The target is a Rap1a/Tai family immunity protein from Enterobacteriaceae.

Target sequence: MGRLILAALLSSITFSTCALTTGNDLYEHGKAYNSIFKQNQEANAISGTEAGMYSGYIMAVNDLAPFCLPEGVKMGQVYDVVFNYLDVHPEVRQKPAITLIAKAVHKAWPCK

Starting antibody Fv, with heavy chain (HC) and light chain (LC) each numbered sequentially: VH: QVQLQQSGPRLVRPSQTLSLTCAISGDSISKSRYLWNWIRQSPSRGLEWLGYTYNNKNWQNDYAVSVKSRITVNPDTSRNQFTLQLNSVTPEDTALYYCARWISDRSKQYWGQGTLVTVSS VL: QSALTQPASVSGSPGQSITISCTGTSSDVGSGDYVSWYQQHPDKAPKVLLYYVSKRASGVSSRFSGSKSGNTASLTISGLQAEDQADYHCSSVDSDEKYVFGGGTKLTVL

Binding has not been measured; every structure and outcome here is a computed prediction.

## Candidate 1

Problem: The backbone of HC S32 hydrogen-bonds to target N84. After HC S32T, is the binder predicted to attach better?

Solution: No, far less well. No reliable pose emerges. Threonine's extra methyl may crowd the loop, but a backbone contact alone does not explain the result.

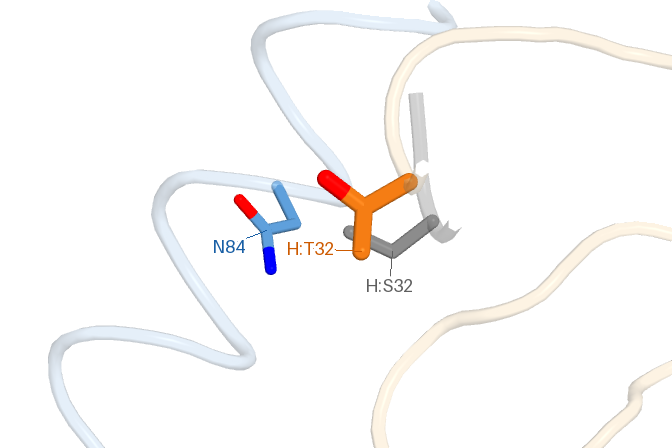
HC S32T near target N84, with the old side chain gray, the new one orange and target residues blue. Here and below, any dashes link polar atoms that lie close in one sampled model; a bond that most other predictions lack is treated as absent in the text.

## Candidate 2

Problem: HC N56 rests against target V81 and hydrogen-bonds to its backbone and to target N84. What would you anticipate from HC N56L?

Solution: A large predicted decline. The binder cannot be placed with confidence. Leucine is similar in size but lacks the amide, so those hydrogen bonds probably matter.

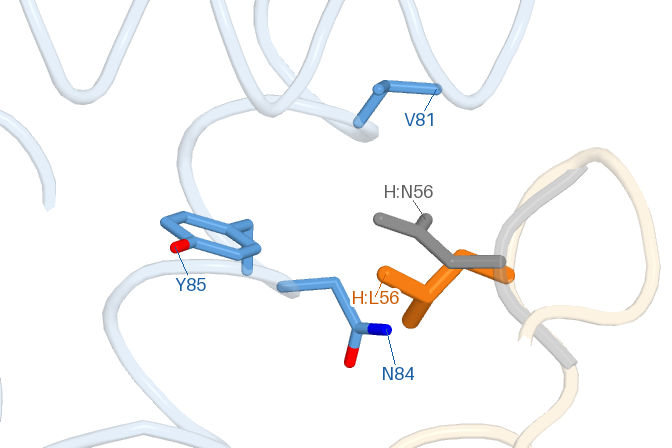
HC N56L, laid onto the earlier pose, with target V81, N84 and Y85.

## Candidate 3

Problem: LC Y99 hydrogen-bonds to target E91. What is the verdict on LC Y99K?

Solution: Strongly detrimental in the prediction, leaving the pose uncertain. Lysine could in principle pair with glutamate, but its flexible chain may substitute poorly for a hydroxyl held on a rigid ring.

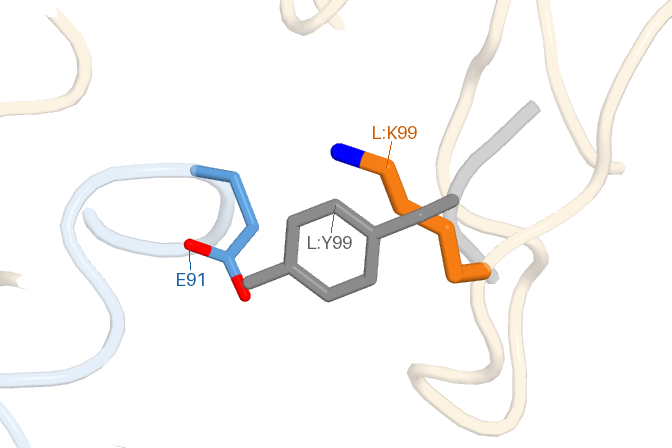
LC Y99K beside target E91.

## Candidate 4

Problem: HC R33 forms a salt bridge with target D87. Is HC R33S a help, a hindrance or neither?

Solution: A major hindrance to predicted binding. No dependable complex is found. Serine is uncharged and probably too short to reach the target helix as arginine does.

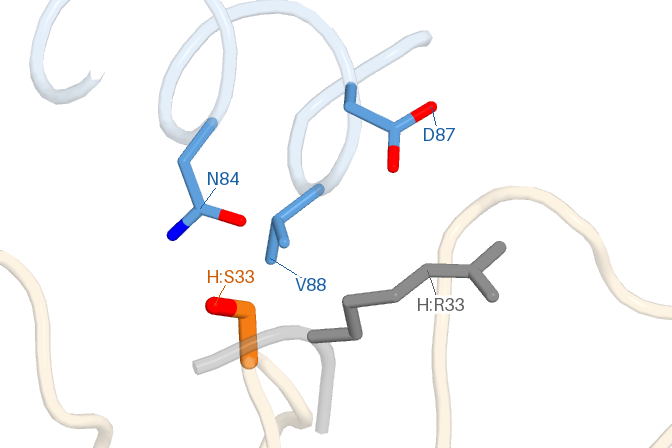
HC R33S, laid onto the earlier pose, with target N84, D87 and V88.

## Candidate 5

Problem: LC Y99S puts a different hydroxyl-bearing residue at the position that bonds to target E91. Should the binder attach better?

Solution: No, it is predicted to attach far less well, with no settled pose. A hydroxyl alone seems insufficient without tyrosine's reach.

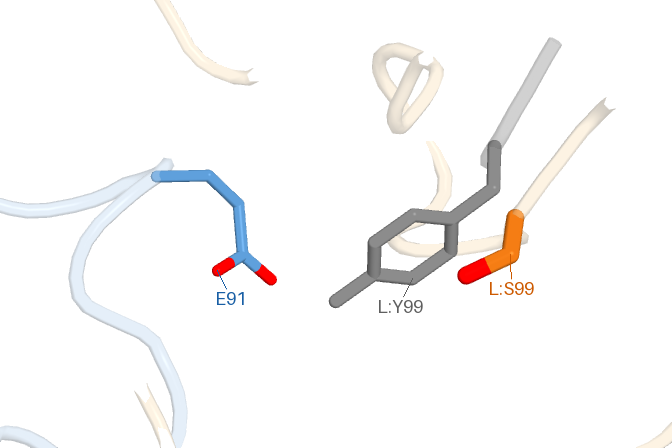
LC Y99S beside target E91.

## Candidate 6

Problem: HC N58 hydrogen-bonds to the backbone of target K107 and A108. LC E97 touches target V92 and forms salt bridges with target K95 and K103. What do you expect from HC N58E with LC E97M?

Solution: A steep predicted decline. There is no trustworthy pose to inspect. Methionine cannot form salt bridges, and glutamate may suit the target backbone poorly, but neither replacement can be blamed alone.

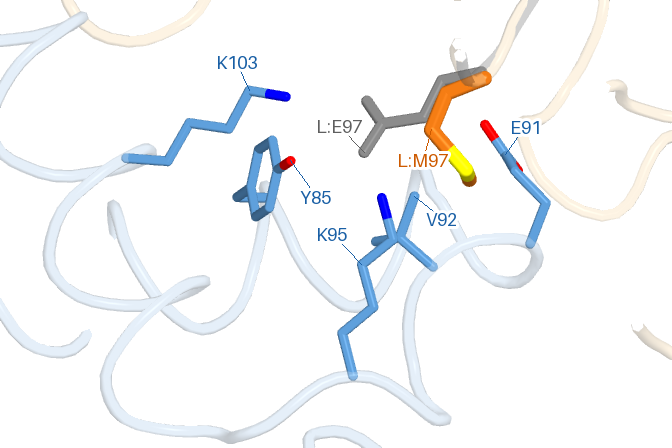
LC E97M, laid onto the earlier pose, near target V92, K95 and K103.

## Candidate 7

Problem: HC Y34 makes no lasting target contact, while HC K57 lies against target A108 and W109. What is the verdict on HC Y34T with HC K57Y?

Solution: Strongly beneficial, as modelled, and both replacements enter the running best. HC T34 only grazes target V88. HC Y57 covers target V81, A108 and W109 and hydrogen-bonds to that tryptophan. Elsewhere, HC L35 gains contact with target H89, and LC E97 loses its salt bridge to target K95. An aromatic ring plausibly fills the hydrophobic patch better than lysine, although neither replacement is tested alone.

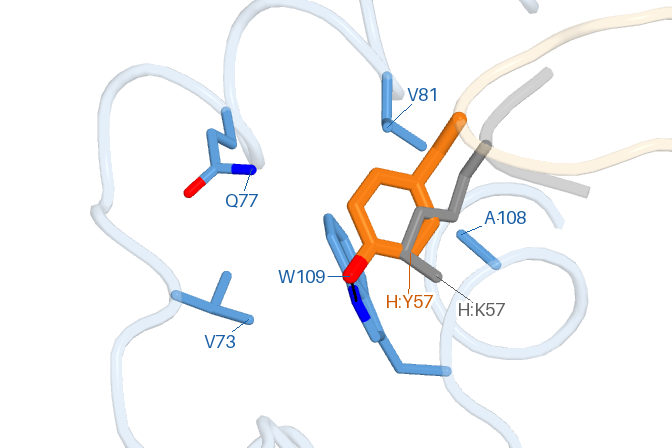
HC K57Y near target V81, A108 and W109.

## Candidate 8

Problem: HC Y57 occupies the target's V81, A108 and W109 patch. LC E97 touches target V92, K95 and K103, pairs with the charge of K103 and hydrogen-bonds to target Y85. Do HC Y57D and LC E97D together help or hinder?

Solution: They hinder predicted binding. HC D57 still bonds to target W109 but loses A108. LC D97 forms salt bridges with target K95 and K103 but loses Y85. Either shorter side chain may cover too little surface.

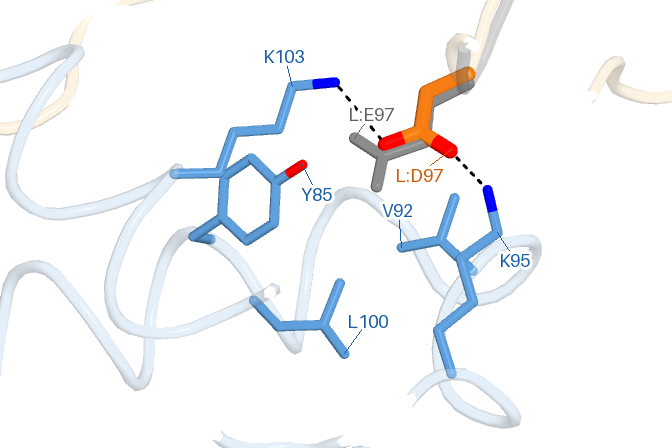
LC E97D near target Y85, V92, K95 and K103.

## Candidate 9

Problem: In the running best, HC N58 hydrogen-bonds to the backbone of target A108. Does the modelled binder attach better after HC N58L?

Solution: No, less well. The binder shifts, HC L58 meets target D80, and HC L35 loses target V88 and H89. Asparagine's hydrogen bond probably helps keep the loop in register.

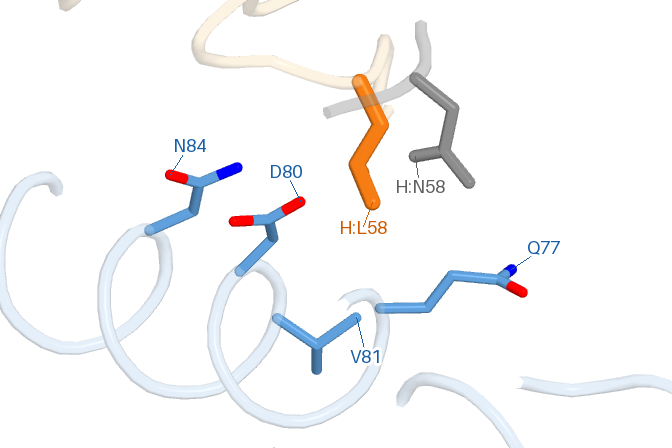
HC N58L near target D80 and V81, with the old binder laid onto the new pose.

## Candidate 10

Problem: HC R33 lies along target N84, D87 and V88, with a salt bridge to D87. HC S104 hydrogen-bonds to that aspartate's side chain and backbone. What would you anticipate from HC R33Y with HC S104I?

Solution: A large decline in predicted binding, without a credible pose. Losing polar partners around target D87 is a likely cause, though the replacements' effects cannot be separated.

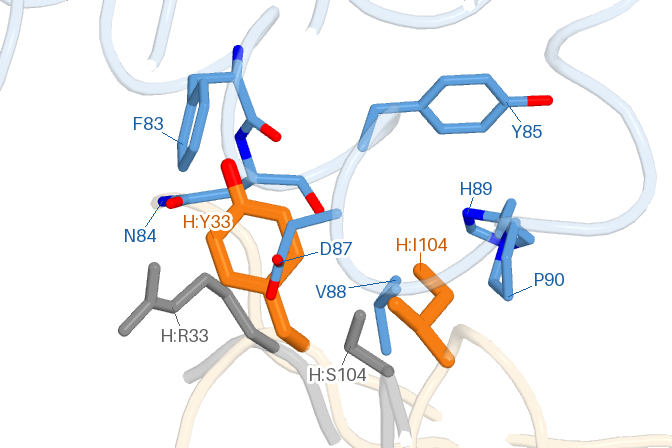
HC R33Y and HC S104I, laid onto the earlier pose, near target N84, D87 and V88.

## Candidate 11

Problem: HC Y57 contacts target V81, A108 and W109, and HC Q60 leans on target K107. What is the verdict on HC Y57E with HC Q60E?

Solution: Detrimental, as computed. HC E57 hydrogen-bonds to target Q77 and keeps touching V81 and W109, but loses A108. HC E60 retains target K107 and bonds to the A108 backbone. These bonds may not repay losing the ring and placing charge beside a hydrophobic patch.

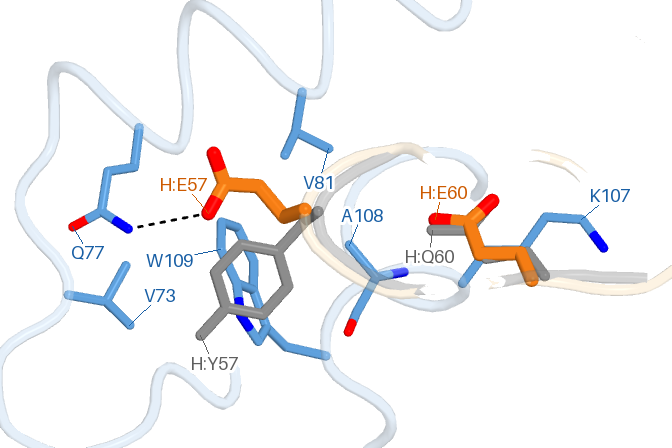
HC Y57E and HC Q60E near target Q77, V81, K107, A108 and W109.

## Candidate 12

Problem: LC Y52 sits against target P90 and hydrogen-bonds to its backbone, while LC Y99 touches and bonds to target E91. Is LC Y52F with LC Y99F a help, a hindrance or neither?

Solution: A severe predicted hindrance. LC F52 stays on target P90, but LC F99 has no stable contact. The pose moves, and HC Y52 loses its bond to target H89. At least one of the removed hydroxyls appears important, and the other LC Y99 replacements point toward that position.

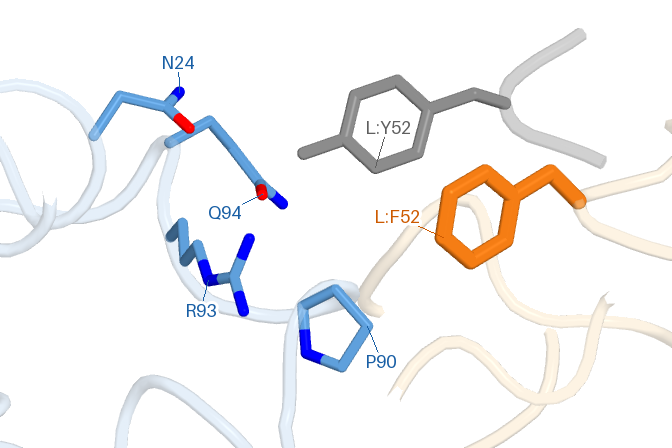
LC Y52F near target P90, R93 and Q94.

## Candidate 13

Problem: HC N56 still touches target V81 and bonds to its backbone and to target N84. With HC Y57 now next door, does HC N56L improve attachment?

Solution: No, predicted attachment is far poorer, and the pose is again unresolved. The amide seems necessary in both backgrounds.

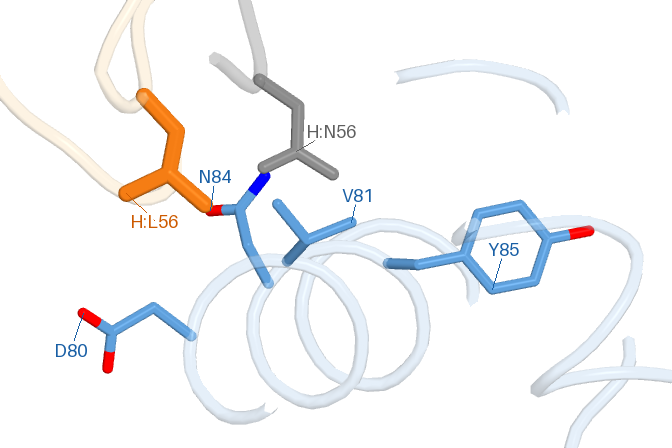
HC N56L near target D80, V81, N84 and Y85.

## Candidate 14

Problem: HC Y54 presses against target V88 and H89. What outcome do you expect from HC Y54H?

Solution: A predicted improvement, making this the running best. HC H54 touches only target V88. HC R33 trades its salt bridge to target D87 for contact with F83 and a hydrogen bond to N84. HC S104 exchanges its bond to the side chain of target D87 for one to R93. The smaller ring may let its neighbours settle better; its own contacts do not explain the gain.

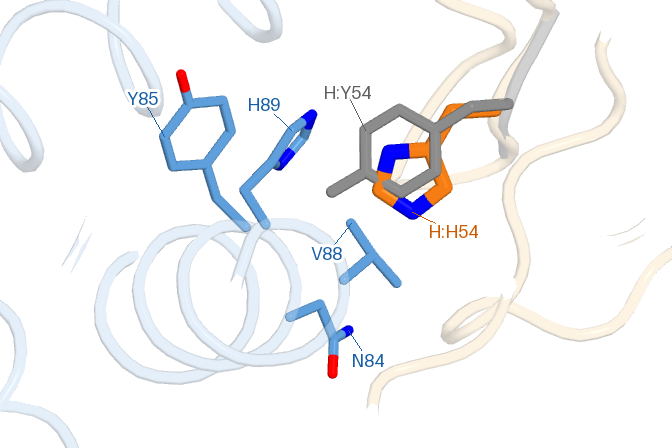
HC Y54H near target N84, Y85, V88 and H89.

## What the target wants

The best design overall carries HC Y34T, HC Y54H and HC K57Y, and is predicted to bind far better than the start, with a confidently modelled interface.

Final sequence: VH: QVQLQQSGPRLVRPSQTLSLTCAISGDSISKSRTLWNWIRQSPSRGLEWLGYTHNNYNWQNDYAVSVKSRITVNPDTSRNQFTLQLNSVTPEDTALYYCARWISDRSKQYWGQGTLVTVSS VL: QSALTQPASVSGSPGQSITISCTGTSSDVGSGDYVSWYQQHPDKAPKVLLYYVSKRASGVSSRFSGSKSGNTASLTISGLQAEDQADYHCSSVDSDEKYVFGGGTKLTVL

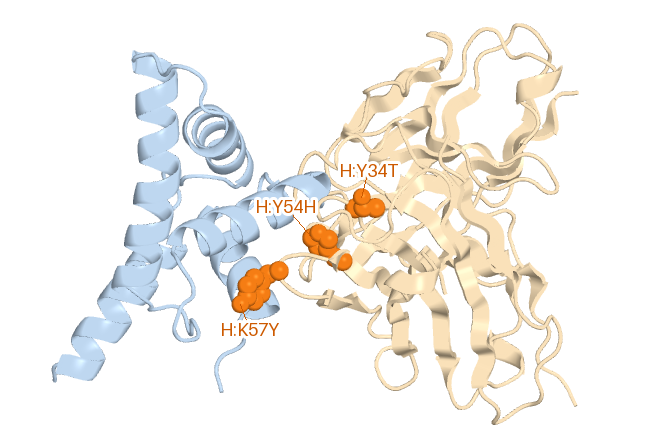
The final complex, with the target pale blue, the binder pale orange and side chains that differ from the start as orange spheres.

The predictions favor an aromatic residue at HC 57 over target V81, A108 and W109, seen here together with threonine at HC 34. They favor flanking asparagines at HC 56 and HC 58 for bonding to the target backbone, and histidine over tyrosine at HC 54 beside target V88.

They also favor arginine's long polar side chain at HC 33, although its salt bridge appears dispensable, and tyrosine at LC 99 reaching target E91. Serine at HC 104 near target D87 and glutamate at LC 97 near target K95 and K103 are supported only by paired replacements.

The predictions argue against exchanging these hydrogen-bonding side chains for hydrophobic ones, shortening HC 33 or LC 99, or placing lysine at LC 99 or threonine at HC 32. Acidic residues at HC 57 also look unfavorable, though they too are tested only in pairs.